The target is an OmpA-like domain-containing protein from Betaproteobacteria.

Target sequence: MALAIQFEPNSSRVRPVSGPVLGTLVAAMQSPELKTSRFIIEGHADGRGAADRNLRLSQERADEVRLYLVALGVHPSRLRAVGKGASEPVRPGDPAAAENRRVRVVTVE

Starting nanobody, numbered sequentially along the chain: DVQLQASGGGSVQAGGSLRLSCVASQNVSDFGLIGWYRQVPGSQRERVALIFFDNIKYAGSVEGRFTISRDNAKNSIYLQMNNLKPEDSAVYYCRAVRGGDYWGQGTQVTVSS

The predicted pose of the binder on its target:
């Protein structure tokens, strides 16, 4: 599922408006339905800049989100952070679009 | 690298107050999570009070008695502890999270009945 987690431009800093989204995600991950599940935290960048920089930035964004989920009580063994760079745009015809800068959460059985 | 220096612990009788301080080597407004945790020997470190972005949360056992705050100008995090009880005795640790997970060295709080 895609999350409304916002980042500062060219940065792994999560904007404070995203705090509630992270809190809701923790509650879901700790619910009886999902408490035995594991998750991949996918970071995504827009298409501006070099591919290797986008991969590193997207990894840092995924890592930052994972840090907050762990700090809020999700066991670290349940979470893996992966950067996708700009390789999977939401808007392929507009690679610079802000909505390509996102975090996606994938449930792994 | 972020360094956190905790202070303000001590011994106090039940019903008393203490104020814990934690000075950070970086601006405390940069951290998405700052907070105070406590640990008694033989137990896991437990969450006491957090500021998570713009949201403050307390453990139920301290709500109404403890107040977390921050002073961005002084790069400091505080825990005002009022109406202290013997069960509040622990080592208190400050924590900050941004790009990494950082902990202070701890400060002992001892509340005698």
């Amino acid at each position: 599922m895609a999350l409304a987690i916002q980042f500062e431009p060219n940065s792994s800093r999560v904007r404070p408006v995203s705090g509630p989204v992270l809190g809701t995600l923790v509650a879901a991950m700790q619910s009886p339905e999902l408490k035995t599940s594991r998750f991949i935290i996918e970071g995504h960048a827009d298409g501006r800049g070099a591919a290797d920089r986008n991969l590193r930035l997207s990894q840092e964004r995924a890592d930052e989100v994972r840090l907050y989920l762990v700090a809020l009580g999700v066991h670290p063994s349940r979470l893996r952070a992966v950067g996708k760079g700009a390789s999977e745009p939401v808007r392929p015809g507009d690679p610079a679009a802000a909505e390509n800068r996102r975090v996606r959460v994938v449930t792994v059985e | 690298d972020v360094q956190l220096q905790a202070s303000g612990g001590g011994s106090v009788q039940a019903g008393g107050s203490l104020r814990l301080s934690c000075v950070a080597s970086q601006n405390v407004s940069d951290f998405g999570l700052i907070g105070w945790y406590r640990q008694v020997p033989g137990s896991q470190r437990e969450r006491v009070a957090l500021i998570f972005f713009d949201n403050i949360k307390y453990a139920g056992s301290v709500e109404g008695r403890f107040t977390i705050s921050r002073d961005n100008a002084k790069n400091s995090i505080y825990l005002q502890m009022n109406n202290l009880k013997p069960e509040d005795s622990a080592v208190y640790y400050c924590r900050a999270v941004r790009g990494g997970d950082y902990w202070g060295q701890g400060t002992q709080v001892t509340v005698s009945s």

Every structure and binding effect described here is a computed prediction, with no measurement behind it.

## Candidate 1: R98G and G99R

In the nanobody's CDR3, Arg98 lies against target Arg13 and forms a salt bridge with target Glu64, which also hydrogen-bonds to the Gly99 backbone. With the two residues exchanged, predicted binding is stronger, and this design becomes the incumbent. Gly98 gives up the salt bridge, Arg99 keeps the backbone bond, and the nanobody's Val97 gains contact with target Ala71. The loop may simply seat better, even though Arg99 puts a positive charge near Arg13.

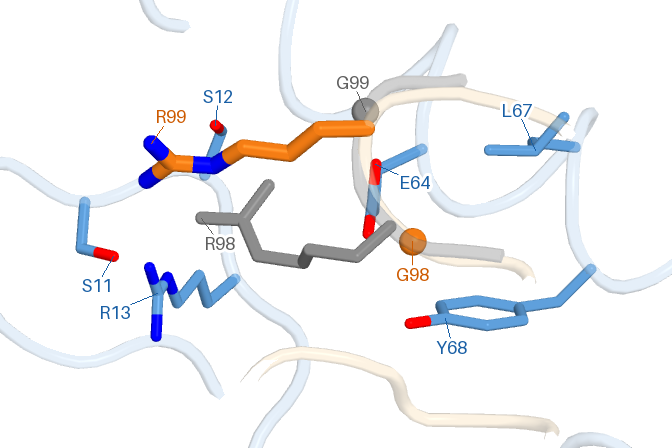
R98G and G99R near target Arg13, Glu64, Leu67 and Tyr68, with old side chains gray, new ones orange and target residues blue. Each close-up shows one of several predicted models, with close polar atoms joined by dashes; the description keeps to bonds found in a majority of the models.

## Candidate 2: F31M and G98V

Phe31 in CDR1 only grazes target Tyr68, and Gly98 sits lightly against target Glu64, Leu67 and Tyr68. The pair is predicted to impair binding severely. No reliable complex emerges to inspect. A branched valine may strain the loop, or Phe31 may matter to CDR1's shape.

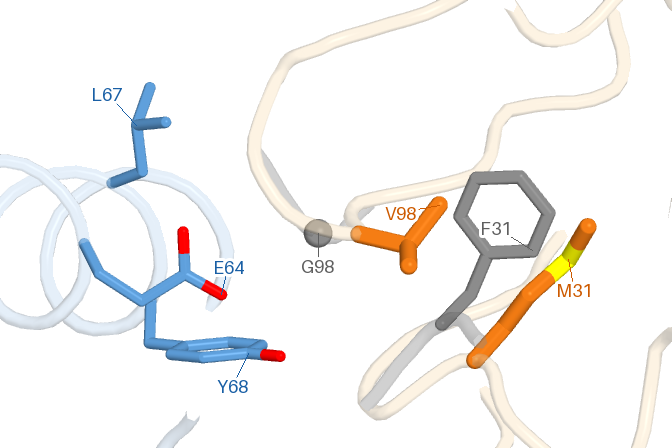
G98V and F31M with target Glu64, Leu67 and Tyr68.

## Candidate 3: D30W and K57F

Asp30 in CDR1 forms a salt bridge with target Arg13, while Lys57 in CDR2 has no lasting contact. These mutations are predicted to improve binding, and both enter the incumbent. Trp30 rests against Arg13, Phe57 stays clear of the target, and the nanobody's Arg95 recovers its original hydrogen bond to the target Ala71 backbone. An indole can stack on arginine's flat, charged end, which may repay the lost salt bridge, though Phe57 could contribute indirectly.

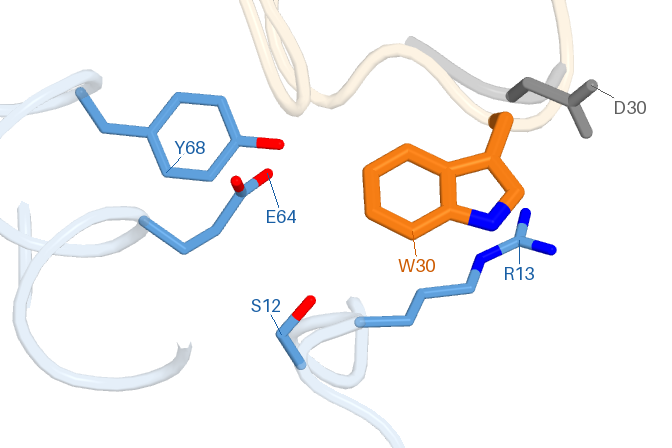
D30W with target Ser12, Arg13, Glu64 and Tyr68.

## Candidate 4: F31M and F52W

Phe31 skims target Tyr68, whereas Phe52 in CDR2 nestles among the target's helical residues Gly19, Leu22, Tyr68 and Leu72. Predicted binding is much weaker. Trp52 hydrogen-bonds to the Gly19 backbone but keeps close packing only with Leu72. New contacts form elsewhere, while the nanobody's Ser29 and Arg95 lose their hydrogen bonds to the target. That suggests a shifted pose, which either mutation could cause.

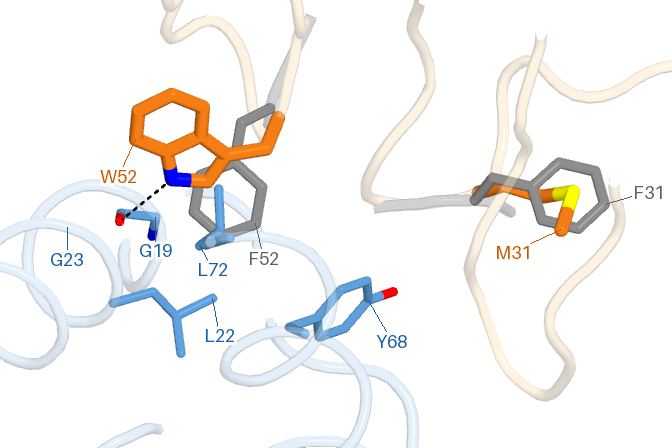
F52W and F31M with target Gly19, Leu22, Gly23, Tyr68 and Leu72.

## Candidate 5: D54N and D101E

Asp54 in CDR2 brushes target Pro16, and Asp101 in CDR3 brushes target Leu67. Together these conservative changes make predicted binding weaker. Asn54 is as peripheral as the aspartate was, and Glu101 has no persistent contact. Such small differences do not explain the loss.

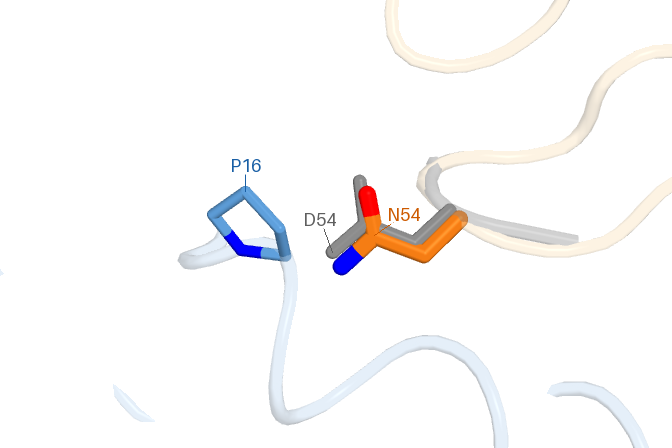
D54N beside target Pro16.

## Candidate 6: F52I and F53L

Phe52 meets target Gly19, Leu22, Tyr68 and Leu72, and its CDR2 neighbor Phe53 covers target Val14, Pro16, Gly19 and Tyr68. Predicted binding becomes far weaker. Ile52 holds only Leu72, and Leu53 reaches Leu22 but leaves Tyr68. Both replacements are hydrophobic, so the likely deficit is shape: neither spreads across this surface as a ring does.

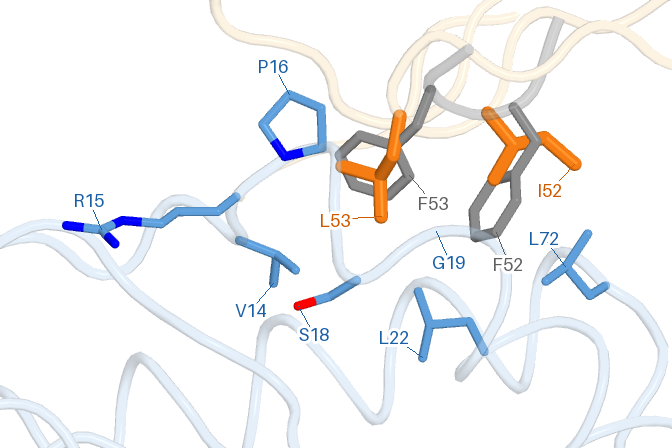
F53L and F52I with target Val14, Pro16, Gly19, Leu22 and Leu72.

## Candidate 7: F31I and N55K

Both original residues are marginal, Phe31 at target Tyr68 and Asn55, in CDR2, at target Pro20. The substitutions are predicted to impair binding. Ile31 remains marginal, Lys55 makes no stable contact, and the nanobody's Ser29 loses its backbone bond to target Arg13. That bond also went in candidate 4, hinting that Phe31 supports CDR1, although it never changes alone.

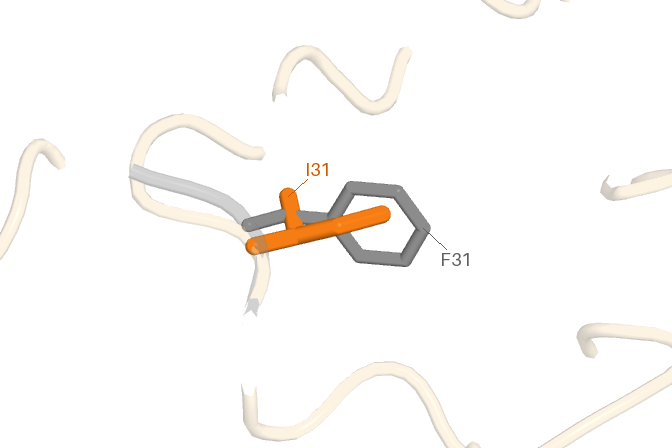
F31I, with no target residue close enough to draw.

## Candidate 8: V28T and R99G

Val28 in CDR1 does not engage the target, and Arg99 binds target Glu64 through its backbone. Here predicted binding is weaker than the incumbent's. Thr28 makes no contact either, and Gly99 retains the bond, so the contacts offer no explanation. Consecutive glycines at 98 to 100 may leave CDR3 too flexible.

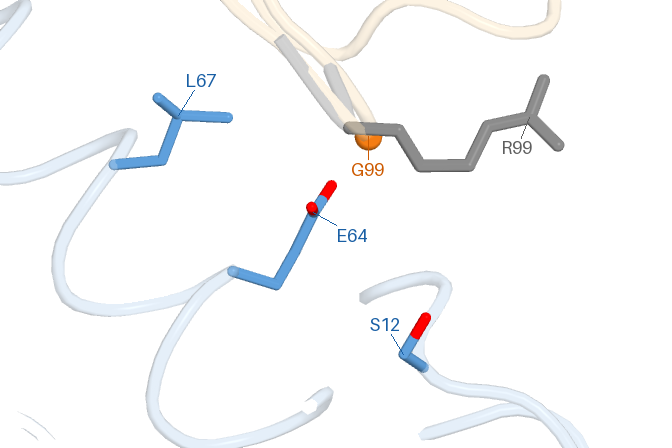
R99G with target Ser12, Glu64 and Leu67.

## Candidate 9: N55M and V97P

Asn55 has a glancing contact with target Pro20, while Val97 in CDR3 sits on the target helix at Leu67, Tyr68 and Ala71. The changes are predicted to impair binding greatly. The complex is too uncertain to read. Proline restricts the backbone and removes its amide hydrogen, so it could distort CDR3 where it meets the helix.

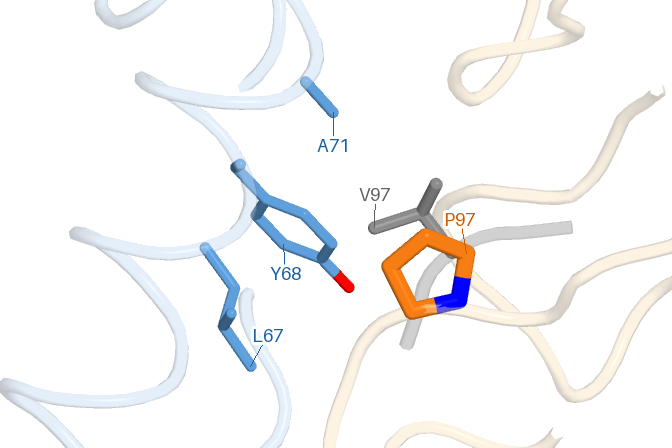
V97P with target Leu67, Tyr68 and Ala71.

## Candidate 10: W30Q and L50V

Trp30 leans on target Arg13, and Leu50 in CDR2 just reaches target Leu72. The result is weaker predicted binding. Val50 remains a light contact, but Gln30 lets go of Arg13. Despite some new contacts, the nanobody also loses the Ser29 and Arg95 hydrogen bonds and Val97's contact with target Ala71. This fits a role for the indole in steadying this edge of the interface.

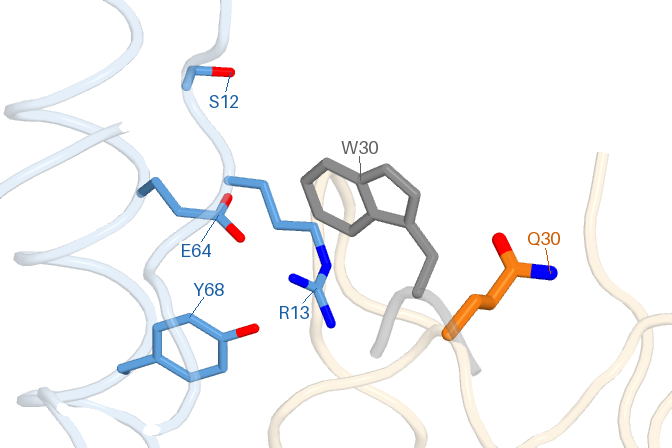
W30Q with target Ser12, Arg13, Glu64 and Tyr68.

## Candidate 11: L33S and F53K

Leu33 in CDR1 contacts target Leu72, and Phe53 covers target Val14, Pro16, Gly19 and Tyr68. With both replaced, predicted binding is far weaker. No dependable binding mode is found. Putting polar and charged groups on a largely nonpolar patch probably sacrifices hydrophobic burial.

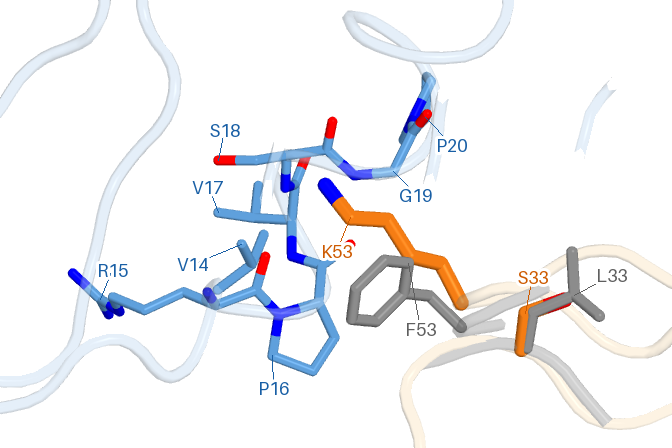
F53K and L33S, laid onto the earlier design's pose, with target Val14, Arg15, Pro16 and Gly19.

## Candidate 12: F53T and V97L

Phe53 spans target Val14, Pro16, Gly19 and Tyr68, while Val97 meets target Leu67, Tyr68 and Ala71. This combination is predicted to impair binding heavily. Its placement on the target is unresolved. Threonine is probably too small to replace the ring, and leucine may crowd the helix, but their effects cannot be separated.

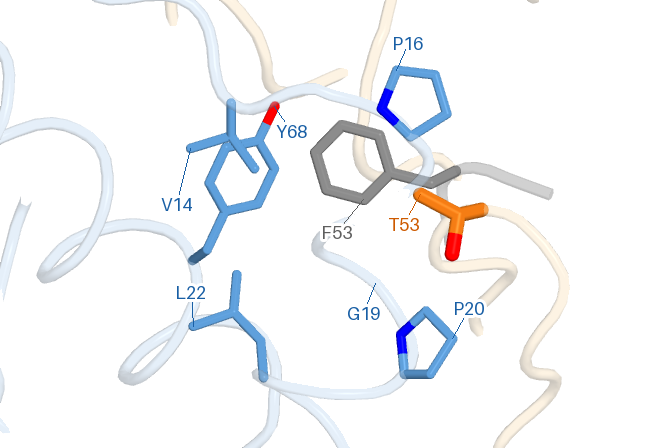
F53T with target Val14, Pro16, Gly19 and Tyr68.

## Candidate 13: S29Q and R99M

Ser29 in CDR1 makes a backbone hydrogen bond with target Arg13, as Arg99 does with target Glu64. Predicted binding comes out weaker. Met99 keeps its bond and adds packing against Arg13 and Glu64, but Gln29 disengages. The lost CDR1 bond may outweigh that packing, or arginine may suit position 99 better, as candidate 8 also allows.

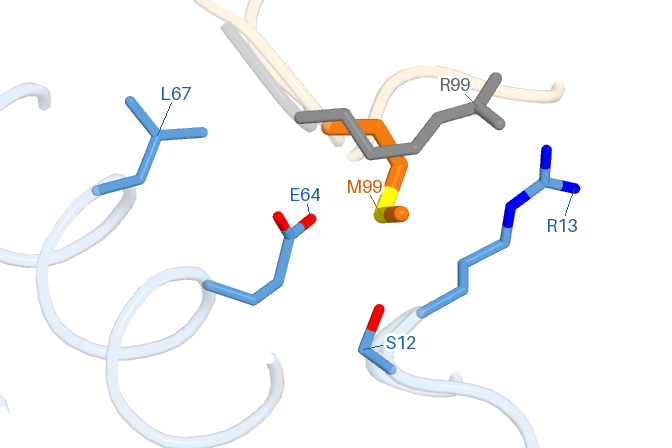
R99M with target Ser12, Arg13, Glu64 and Leu67.

## Candidate 14: F52W and I56P

Phe52 lies among target Gly19, Leu22, Tyr68 and Leu72, and Ile56, also in CDR2, makes no regular contact. Predicted binding is stronger, making this the new incumbent. Trp52 keeps all that packing and adds a hydrogen bond to the Gly19 backbone, presumably from its indole NH. The nanobody's Phe53 gains target Leu22 and Asp54 settles onto target Pro16, though Leu33 leaves Leu72.

The same tryptophan accompanied a large loss in candidate 4, so context matters. Pro56, itself out of contact, may shape CDR2 to fit the larger ring, or F31M may have caused the earlier loss.

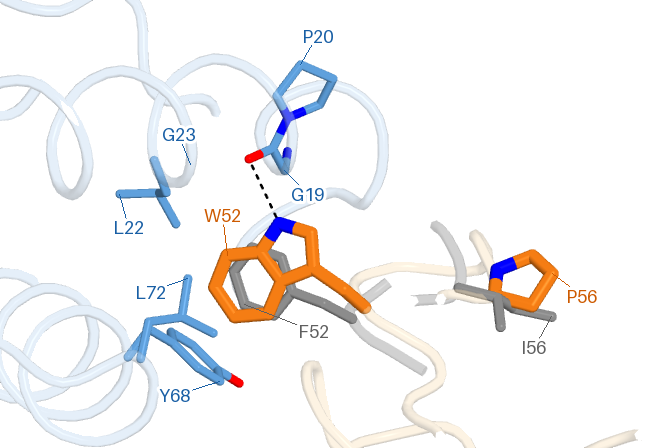
F52W and I56P with target Gly19, Leu22, Tyr68 and Leu72.

## Candidate 15: V97P and G100V

Val97 rests on target Leu67, Tyr68 and Ala71, and Gly100, further along CDR3, grazes Leu67. Predicted binding is much weaker. As in candidate 9, the design has no trustworthy pose. Proline at 97 is the common suspect, though replacing a glycine could also strain the loop.

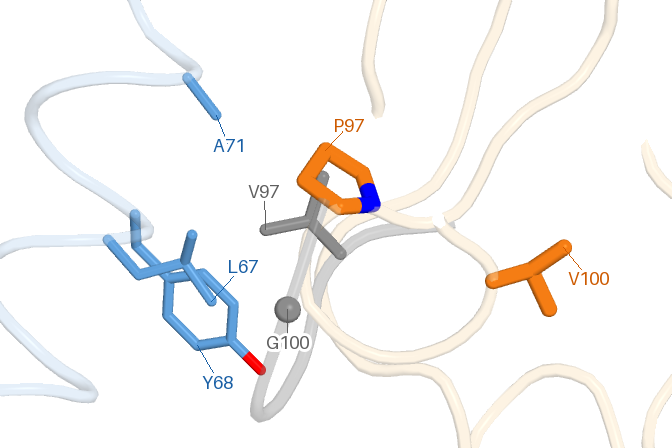
V97P and G100V with target Leu67, Tyr68 and Ala71.

## Candidate 16: W52L and R95L

Trp52 fills its hydrophobic site and bonds to the target Gly19 backbone, while Arg95 in CDR3 contacts target Ala71 and bonds to its backbone. The leucines are predicted to impair binding sharply. Leu52 loses the hydrogen bond and target Leu72, and Leu95 has no lasting contact. New CDR1 contacts do not compensate, probably because leucine side chains cannot supply the missing bonds.

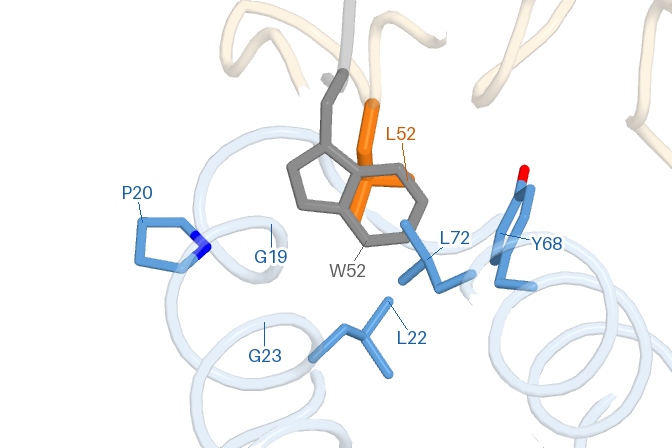
W52L with target Gly19, Leu22, Tyr68 and Leu72.

## Candidate 17: G32M and D54L

Gly32 in CDR1 hydrogen-bonds through its backbone to target Tyr68, and Asp54 lies against target Pro16. The mutations give weaker predicted binding. Yet Met32 keeps the bond and adds packing with target Arg13 and Tyr68, and Leu54 stays on Pro16. The contacts do not account for this. Glycine may permit a backbone shape that methionine resists, or aspartate may be preferred at 54, consistent with candidate 5.

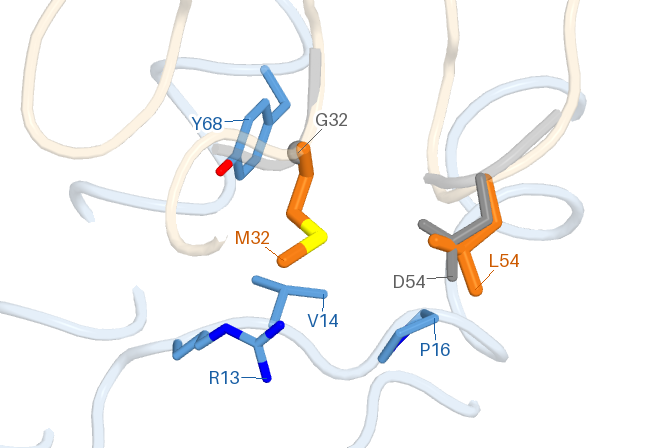
G32M and D54L with target Arg13, Val14, Pro16 and Tyr68.

## Candidate 18: F53L and D101L

Phe53 now touches target Val14, Pro16, Gly19, Leu22 and Tyr68, while Asp101 only skims target Leu67. Predicted binding is substantially weaker. Leu101 gains closer contact with Leu67, but Leu53 loses Leu22 and Tyr68. Every candidate replacing Phe53 suffers a large loss, which suggests that the ring matters, although each carries a second mutation.

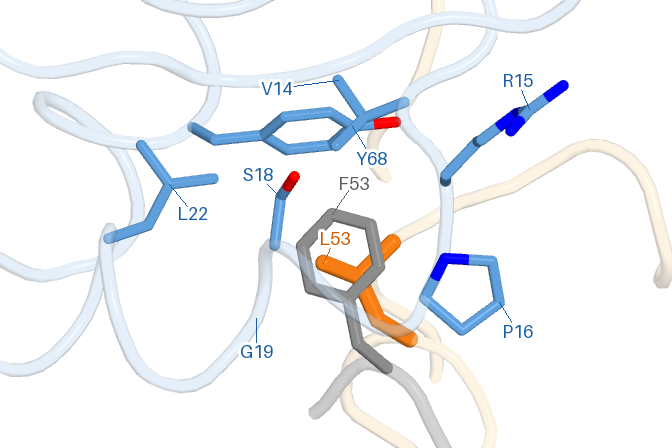
F53L with target Val14, Pro16, Gly19, Leu22 and Tyr68.

## The final design and the target's preferences

Candidate 14 is the best overall, carrying D30W, F52W, I56P, K57F, R98G and G99R. Its modelled interface is confident, and its predicted binding is far stronger than the starting nanobody's.

Final sequence: DVQLQASGGGSVQAGGSLRLSCVASQNVSWFGLIGWYRQVPGSQRERVALIWFDNPFYAGSVEGRFTISRDNAKNSIYLQMNNLKPEDSAVYYCRAVGRGDYWGQGTQVTVSS

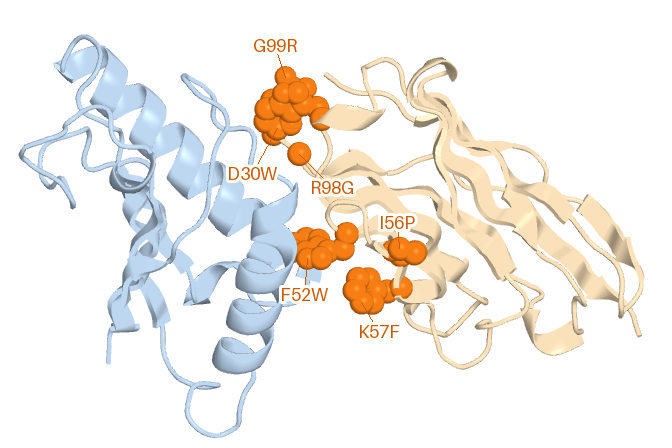
The final complex, with the target pale blue, the nanobody pale orange and side chains that differ from the start as orange spheres.

The predictions favor aromatic rings at nanobody positions 52 and 53, covering the target patch formed by Val14, Pro16, Gly19, Leu22, Tyr68 and Leu72. Phenylalanine suits 53, and tryptophan, alongside Pro56 and Phe31, suits 52. They also favor tryptophan at 30, which in the final model meets target Ser12, Arg13 and Glu64, and a compact valine at 97 against target Leu67, Tyr68 and Ala71.

Around this core, the favored polar contacts involve backbone atoms: nanobody Ser29 to target Arg13, Gly32 to Tyr68, Trp52 to Gly19, Arg95 to Ala71 and Arg99 to Glu64. The starting salt bridges appear dispensable.

The predictions disfavor smaller or nonaromatic residues at 52 and 53, proline at 97, and replacement of Phe31 or the glycines at 32, 98 and 100 with the residues tried. Extra hydrophobic contact at the rim does not by itself bring stronger predicted binding. Because the mutations come in pairs, each preference for a single position remains an inference.